Fitting an antibody to a STAS-like domain

This site on a Lactococcus STAS-like domain-containing protein mixes exposed aromatic and aliphatic side chains with lysines, glutamates and backbone polar groups. An antibody must cover the greasy surface while supplying partners for any polar groups it takes out of water.

Target sequence: MIVELTFKKSLSALAGYSYGEDIYTQQVESKLSNMTVGDKIIIKIPGHIEYLASSFVQGFFSKLIEKIGFTGIEKYVDIESSNENITKENVISKLFEGTRN

Starting antibody Fv: VH: DVQLQESGPSLVKPSQTLSLTCSVTGDSITFWSMSWIRKFPGNRLEYMGYVLFLGDGYYNPSLKSRISITRDTSKNQYYLDLNSVTTEDTATYYCANVLLYYWGQGTLVTVSA VL: DIVLTQSPATLSVTPGNSVSLSCRASQSVSLMDHWYQQKSHESPRLLIKYLSRHSSGIPSRFRGRGRGTRFRLSINSVETEDFGMYFCQQYNGSLMTFGGGTKLEIK

A model of the two together, with the target as the first chain:
């Protein structure tokens, strides 16, 4: 399943936990009802987005993690962008930023 | 809103297999990963394991040879099988989503001769 | 193999006073430091997720904090409804681990 995220063209950085939740709810959640078992979730981020803050990433994935866990995110979610700095590894690492270890 | 309900026997004899069912309402389990947790007398919680939404199970190493966690999406149910039980397996058993946000009511299982 | 040690085992408090519950991990852990409340005859209830974030409907008097291997749950102005068991919980990469619990009881 491919989900092409859209944002205002004036935005180059995504931040805010609540904003992340809103984007997931508005652009991803309804499409999950069309998935079949065995599908991957491919999140496409437009090339004009240059930076995702950890707050945005954590809010965006919060509801999906409740369903499939971190293992499910690693196995079944892919992140794609024409911006070379926006990769699955980079985005997934932001889920864990802010940990007090 | 997802609701979870455990069911199964309240009494099991030593050496038998404990089999429990978690019935889910409010959503299809097709894309859910679910966990089993137990609480011993004395209030100690033990995470038993989970099953991924594609059916792969992951188990606490302390239970690995005795435990199986499975699901049936057509019945919207998850299952726990615990083999070769002893009195030390007496506990309240809970099902929950994989991140433990939603819990069932729990079911007390006593292992006694 | 993460071991979570909670202290104290029992904490007696007069309603209206504030308390702090400790959880210590045997090694550095991820953002998955959660806190649960369990009252008698009830299922565990998630209070705090990701160190300091409230679960839905949780009063602001509950506050989570953590640094390194040390984590705390504070309850400002304890109410009579707050008595019960409290558990910390960690994600160890594939499985969850619970602390031994702290019983919060009326003094």
């Amino acid at each position: 399943m491919i989900v092409e995220l859209t944002f205002k063209k004036s935005l180059s950085a995504l931040a805010g936990y609540s904003y992340g939740e809103d984007i997931y709810t508005q652009q991803v959640e309804s499409k999950l009802s069309n998935m079949t078992v065995g599908d991957k979730i491919i999140i496409k981020i437009p090339g004009h987005i240059e930076y995702l803050a950890s707050s945005f990433v954590q809010g965006f994935f919060s509801k999906l993690i409740e369903k499939i866990g971190f293992t499910g995110i690693e196995k079944y979610v892919d992140i794609e962008s024409s911006n070379e700095n926006i990769t699955k590894e980079n985005v997934i690492s932001k889920l864990f930023e802010g940990t007090r270890n | 809103d997802v609701q979870l309900q455990e069911s199964g026997p309240s009494l099991v004899k030593p050496s038998q297999t404990l089999s429990l069912t978690c019935s889910v309402t409010g959503d299809s389990i097709t894309f859910w990963s679910m966990s089993w947790i137990r609480k011993f007398p004395g209030n100690r919680l033990e995470y038993m394991g989970y099953v991924l939404f594609l059916g792969d199970g992951y188990y606490n190493p302390s239970l690995k040879s005795r435990i199986s966690i499975t699901r049936d999406t057509s019945k919207n149910q998850y299952y726990l099988d615990l083999n070769s039980v002893t009195t030390e397996d007496t506990a309240t058993y809970y099902c929950a989503n994989v991140l433990l946000y939603y819990w069932g009511q729990g079911t007390l299982v006593t292992v006694s001769a | 193999d993460i071991v979570l040690t909670q202290s104290p085992a029992t904490l007696s408090v007069t309603p209206g006073n504030s308390v702090s519950l400790s959880c210590r991990a045997s090694q550095s852990v991820s953002l998955m430091d959660h806190w649960y409340q369990q009252k008698s005859h009830e299922s565990p209830r998630l209070l705090i997720k990701y160190l300091s974030r409230h679960s839905s409907g949780i009063p602001s008097r509950f506050r989570g904090r953590g640094r390194g291997t040390r984590f705390r749950l504070s309850i400002n102005s304890v109410e009579t409804e707050d008595f019960g068991m409290y558990f910390c919980q960690q994600y160890n990469g594939s499985l969850m681990t619970f602390g031994g619990g702290t019983k919060l009881e009326i003094k």

All structures and binding outcomes here come from calculation, not experiment. Numbering is sequential along each chain. Antibody residues are marked heavy or light, and unmarked residues belong to the target. Each mutant is built on and compared with the reference, the best design so far, beginning with the starting Fv.

1. What does heavy Leu99→Asn / light Ser30→Lys do? The leucine rests against Ile65, Glu66 and Phe70, and the serine grazes Phe96 and Thr99. Prediction: The modelled interface improves, and this mutant becomes the reference. Heavy Asn99 still meets Ile65 and Phe70, light Lys30 only brushes Phe96, and elsewhere heavy Phe53 reaches Met35 and light Lys49 hydrogen-bonds to Tyr17. The benefit may be indirect, since the edited residues gain no contacts.

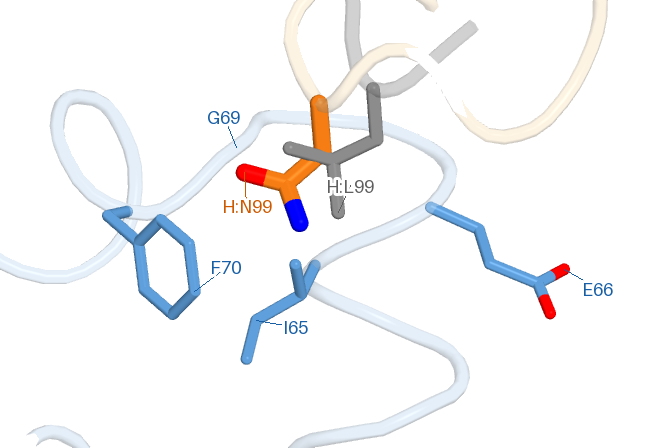
Heavy Leu99→Asn, old side chain gray and new orange, with target Ile65, Glu66 and Phe70 in blue. These views use one predicted model apiece and draw its polar contacts as dashes; a bond that most other predictions lack is treated as absent in the text.

2. How does heavy Ser33→Lys / light Leu31→Asn / light Met32→Val fare? The serine touches Ile68 and shares a backbone-to-backbone hydrogen bond with Lys67; the leucine skims Phe96, and the methionine lies against it. Prediction: Predicted affinity falls sharply, and the edits are dropped. No reliable binding arrangement emerges. A long lysine may not fit where the backbones meet, but either light edit could contribute.

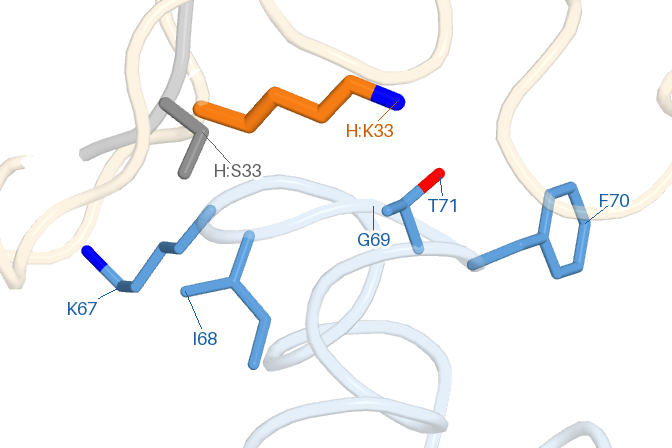
Heavy Ser33→Lys with target Lys67, Ile68 and Gly69.

3. What follows from heavy Leu52→Phe / heavy Val98→Gly / light Leu31→Asn? The old residues touch Tyr76, Ile68 and, faintly, Phe96, respectively. Prediction: This mutant is predicted to bind far more weakly and is set aside. It cannot be placed on the target with confidence. Glycine may uncover Ile68 and loosen CDR-H3, though this mutant alone cannot separate the edits.

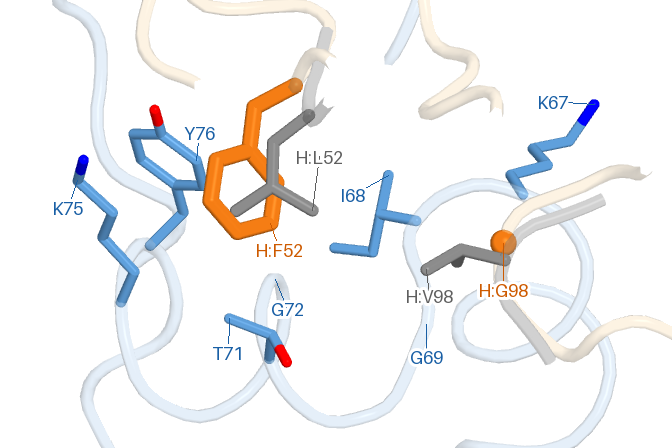
Heavy Leu52→Phe / heavy Val98→Gly with target Ile68, Lys75 and Tyr76.

4. What about heavy Asn97→Asp / light Ser52→Asn / light Arg53→Asn? Heavy Asn97 hydrogen-bonds to the Glu66 backbone, the serine grazes Thr99, and the arginine leans on Tyr17. Prediction: Predicted affinity is about unchanged, so the reference stands. The antibody shifts, leaving the edited residues little contact. Heavy Asp56 loses its salt bridge to Lys75, while new hydrogen bonds join heavy Leu54 to Tyr76 and heavy Asn99 to Ile65, perhaps compensating.

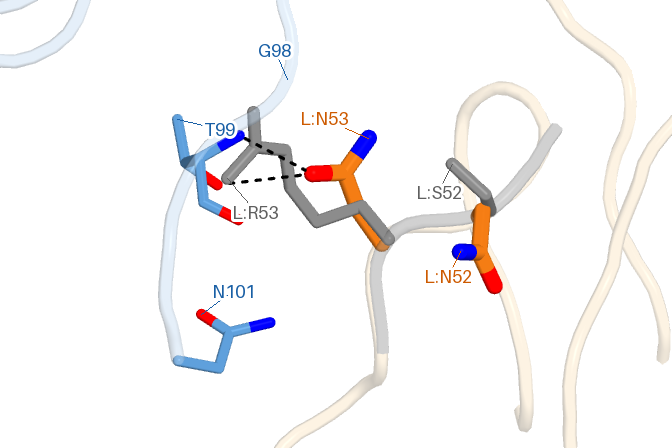
Light Ser52→Asn / light Arg53→Asn near target Gly98 and Thr99, with the old binder overlaid on the new pose.

5. What happens with just heavy Leu52→Phe / light Leu31→Asn? These leucines touch Tyr76 and, marginally, Phe96. Prediction: The modelled interface is about as good as before, and neither edit is kept. Heavy Phe52 spreads across Thr71, Gly72, Lys75 and Tyr76, and light Asn31 bonds to the Phe96 backbone, but hydrogen bonds to Tyr76 and Tyr17 disappear elsewhere. Mutant 3 differs only by heavy Val98→Gly, which therefore accounts for the large loss in that combination.

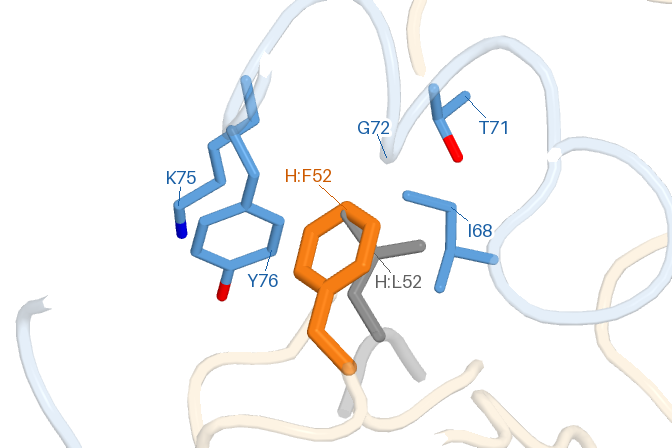
Heavy Leu52→Phe with target Thr71, Gly72, Lys75 and Tyr76.

6. What is the effect of heavy Tyr50→Glu / heavy Tyr102→Ile / light Tyr50→Arg? The first tyrosine touches Thr71, the second hydrogen-bonds to Glu66, and the third covers Phe70 and makes a backbone hydrogen bond with Thr99. Prediction: The modelled interface deteriorates, and the reference stays. Heavy Ile102 has no lasting contact, the other replacements only skim the target, and heavy Trp32 leaves Glu66 and Lys67. Lost aromatic packing and hydrogen bonding probably share the blame.

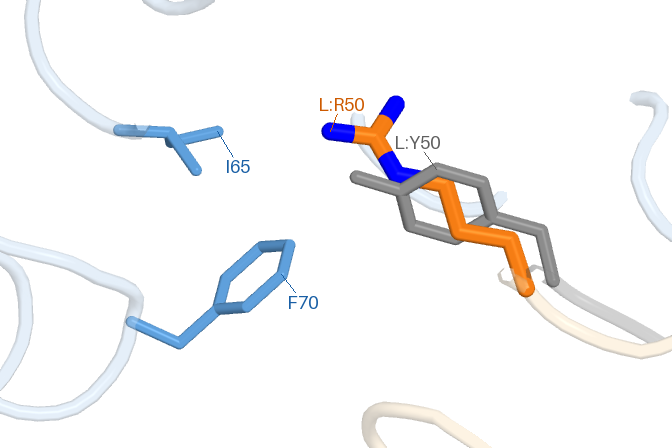
Light Tyr50→Arg near target Ile65 and Phe70, with the old binder overlaid on the new pose.

7. How does heavy Ser33→Lys / light Met32→Val / light Tyr91→Ser compare? Heavy Ser33 meets Lys67 and Ile68, and the methionine meets Phe96; the tyrosine lies against Phe70 and Phe96 and hydrogen-bonds to Thr71. Prediction: Much weaker binding is predicted, and nothing carries forward. There is no trustworthy model of the new contacts. The edits shared with mutant 2 are suspects, although removing the aromatic ring could also hurt.

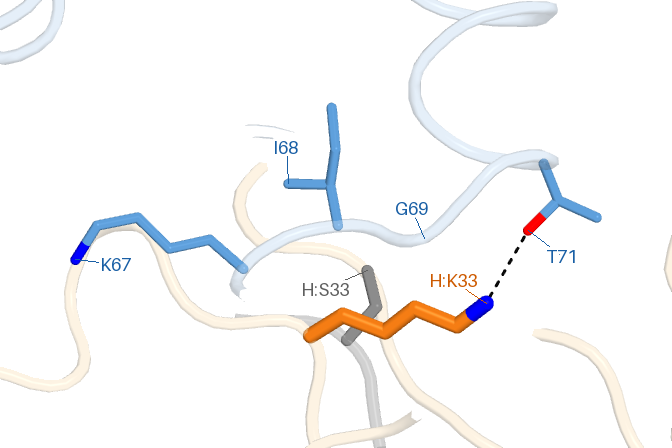
Heavy Ser33→Lys with target Lys67, Ile68 and Thr71.

8. What comes of light Leu31→Arg / light Tyr50→Arg / light Arg53→Phe? The leucine grazes Phe96, the tyrosine engages Phe70 and Thr99, and the original arginine touches Tyr17. Prediction: Predicted affinity holds roughly level, leaving the reference in place. Light Arg31 forms a salt bridge with Glu74 and lies along Phe96, and light Arg50 retains Phe70. Light Phe53 only brushes Gln58, and lost Tyr17 contacts may cancel the gains.

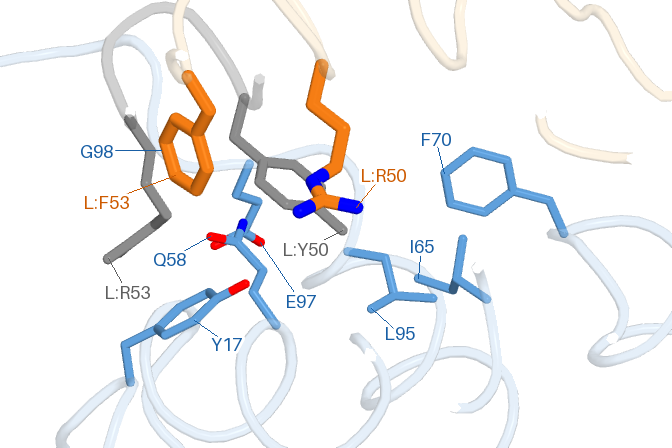
Light Tyr50→Arg / light Arg53→Phe with target Tyr17, Gln58 and Phe70.

9. What does heavy Val98→Leu / light Tyr50→Val change? Heavy Val98 sits against Ile68, and the tyrosine contacts Phe70 and Thr99. Prediction: The mutant is predicted to bind more weakly and is discarded. Heavy Leu98 reaches Ile68 and Gly69, while light Val50 keeps Phe70 without the Thr99 bond, and light Met32 loses Phe96. Thinner light-chain packing is a plausible cause, but the bulkier leucine cannot be excluded.

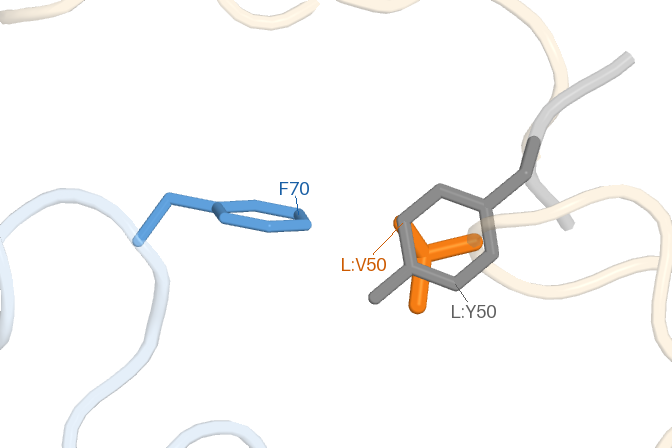
Light Tyr50→Val near target Phe70, with the old binder overlaid on the new pose.

10. Where does heavy Val98→Ile / light Ser52→Gly / light Arg53→Pro lead? The valine touches Ile68, the serine skims Thr99, and the arginine rests on Tyr17. Prediction: Computed affinity hardly moves, and the reference remains. Heavy Ile98 and light Pro53 keep their predecessors' partners, while light Gly52 grazes Tyr17. A new salt bridge from light Asp33 to Arg100 may offset packing lost at Phe70 and Phe96.

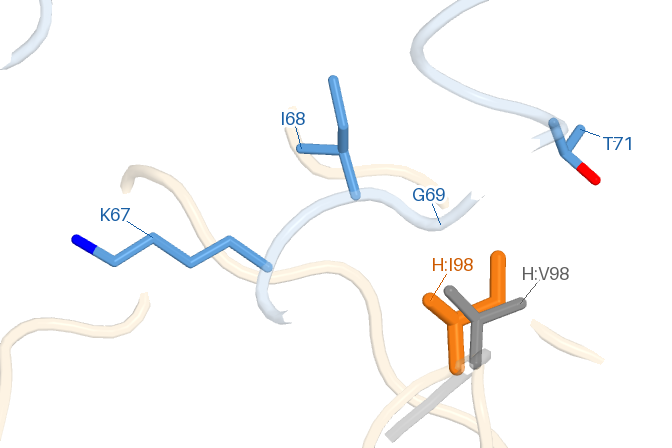
Heavy Val98→Ile with target Ile68 and Gly69.

11. What results from heavy Leu54→Asp / light Leu31→Asn / light Asn92→Leu? Heavy Leu54 touches Tyr76, light Leu31 grazes Phe96, and light Asn92 has no stable target partner. Prediction: Predicted affinity rises greatly, making this the reference. Heavy Asp54 forms a salt bridge with Lys75 and a hydrogen bond with Tyr76. Light Asn31 bonds to the backbone of Leu95 and Glu97, and light Leu92 covers Phe96. Each replacement seems to suit its surroundings, but none is isolated; light Asn31 brings no net gain in mutant 5, suggesting that its companions matter.

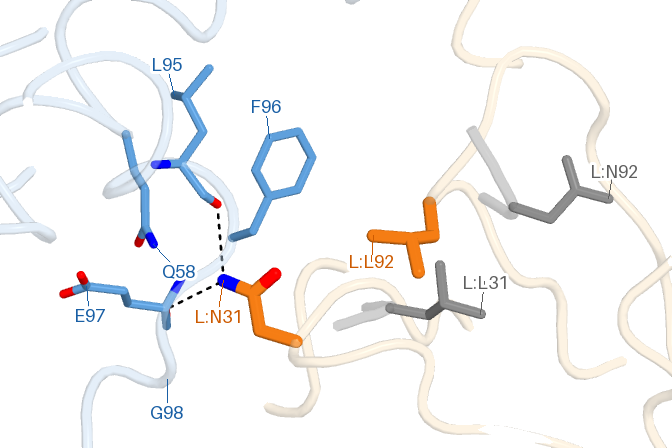
Light Leu31→Asn / light Asn92→Leu near target Leu95, Phe96 and Glu97, with the old binder overlaid on the new pose.

12. How does this reference respond to heavy Ser33→Lys / heavy Leu52→Phe? The serine bonds to the Lys67 backbone and touches Ile68; the leucine now meets Thr71 and Lys75. Prediction: The modelled interface deteriorates severely, and both edits are rejected. No dependable complex is found. Heavy Phe52 is tolerated in mutant 5, whereas heavy Lys33 accompanies large losses in mutants 2 and 7 too, so crowding or buried charge from the lysine is the likelier cause.

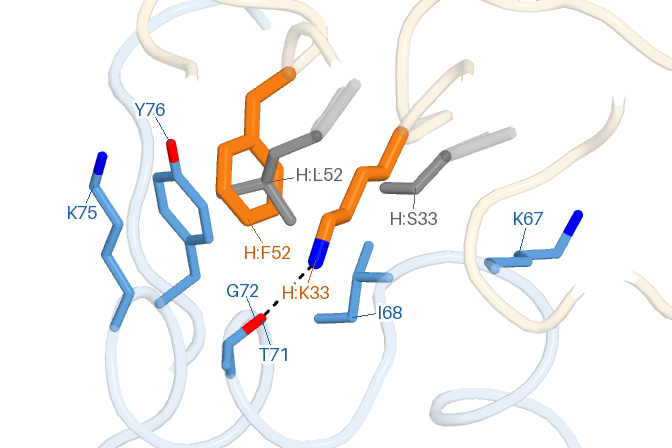
Heavy Ser33→Lys / heavy Leu52→Phe with target Lys67, Ile68, Thr71 and Lys75.

13. What happens with heavy Thr30→Asp / heavy Ser33→Val / light Asn31→His? The threonine brushes Val37, the serine holds Lys67 and Ile68, and the asparagine engages Leu95 through Glu97. Prediction: This mutant is predicted to bind more tightly and becomes the reference. Heavy Asp30 settles against Val37. Heavy Val33 gives up the hydroxyl's hydrogen bond but keeps the backbone pairing with Lys67 and the Ile68 contact. Light His31 spans Phe96 through Gly98 and bonds to the Glu97 backbone. Closer packing may explain the joint gain.

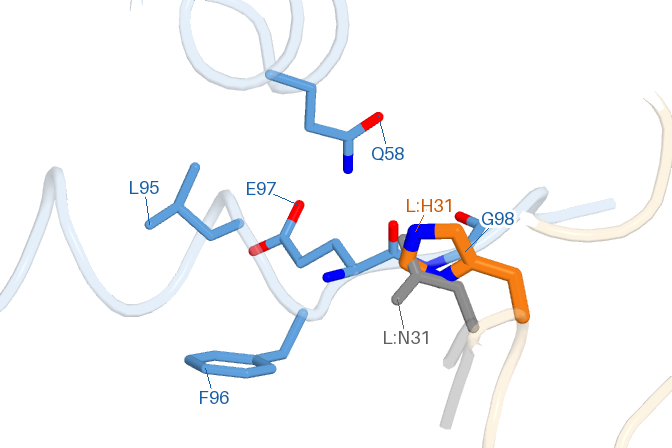
Light Asn31→His with target Phe96, Glu97 and Gly98.

14. What follows from heavy Val33→Ala / light Leu92→Val? Heavy Val33 contacts Lys67 and Ile68, and the leucine covers Phe96. Prediction: Predicted affinity falls, so the reference is retained. Heavy Ala33 preserves both contacts, but light Val92 no longer reaches Phe96. That gap is a likely cause, although the alanine and rearranged heavy-chain contacts at Val37 and Tyr76 may contribute.

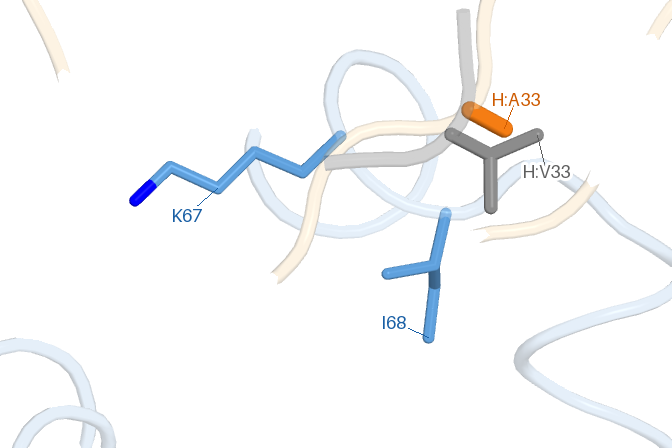
Heavy Val33→Ala with target Lys67 and Ile68.

15. How does heavy Asp27→Gly / heavy Asn99→Arg fare? The aspartate grazes Lys67, and the asparagine lies against Ile65 and Glu66. Prediction: Weaker binding is expected, and the edits are not kept. Heavy Gly27 makes no lasting contact, while heavy Arg99 adds Gly69 and Phe70. Heavy Val98 loses Gly69 and light Lys30 loses Phe96. The contacts do not settle the cause; arginine may disturb its neighbours, or the negative charge near Lys67 may be missed.

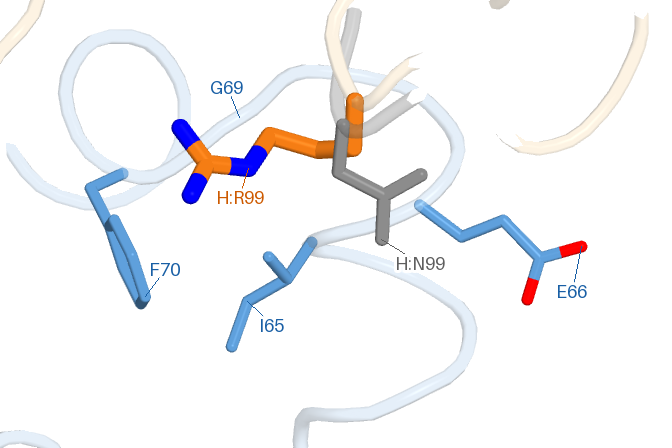
Heavy Asn99→Arg with target Ile65, Glu66, Gly69 and Phe70.

The best design overall is mutant 13, predicted to bind far more tightly than the start. It carries heavy Thr30→Asp / Ser33→Val / Leu54→Asp / Leu99→Asn and light Ser30→Lys / Leu31→His / Asn92→Leu.

Final sequence: VH: DVQLQESGPSLVKPSQTLSLTCSVTGDSIDFWVMSWIRKFPGNRLEYMGYVLFDGDGYYNPSLKSRISITRDTSKNQYYLDLNSVTTEDTATYYCANVNLYYWGQGTLVTVSA VL: DIVLTQSPATLSVTPGNSVSLSCRASQSVKHMDHWYQQKSHESPRLLIKYLSRHSSGIPSRFRGRGRGTRFRLSINSVETEDFGMYFCQQYLGSLMTFGGGTKLEIK

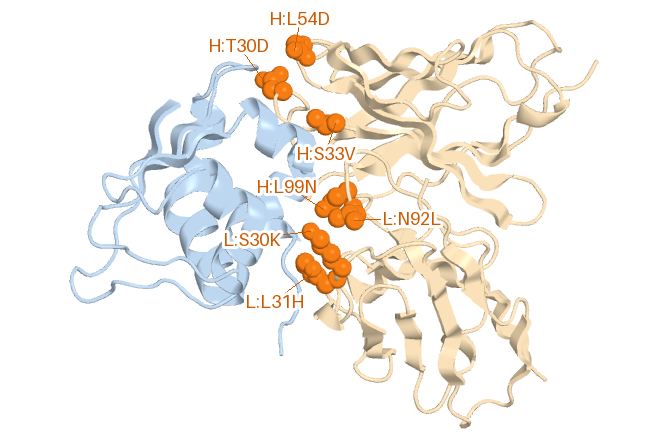
The final complex, target pale blue and binder pale orange, with side chains that differ from the start as orange spheres.

The predictions favor a close fit around target Ile65 to Thr71. That means a compact residue such as valine at heavy 33, its backbone paired with Lys67, and valine or isoleucine at heavy 98 against Ile68. The favored design has asparagine at heavy 99 and keeps tyrosines at heavy 50, heavy 102 and light 91 for Thr71, Glu66 and Phe70.

On either side, they favor aspartates at heavy 54 and heavy 56 facing Lys75, a hydrophobic side chain with leucine's reach at light 92 for Phe96, and a hydrogen-bonding histidine or asparagine at light 31 for the backbone around Glu97. Because the edits come in groups, most of these preferences are inferences. The predictions argue most strongly against lysine at heavy 33 and glycine at heavy 98, and more tentatively against shortening light 92, placing arginine at heavy 99, or removing several interface tyrosines together.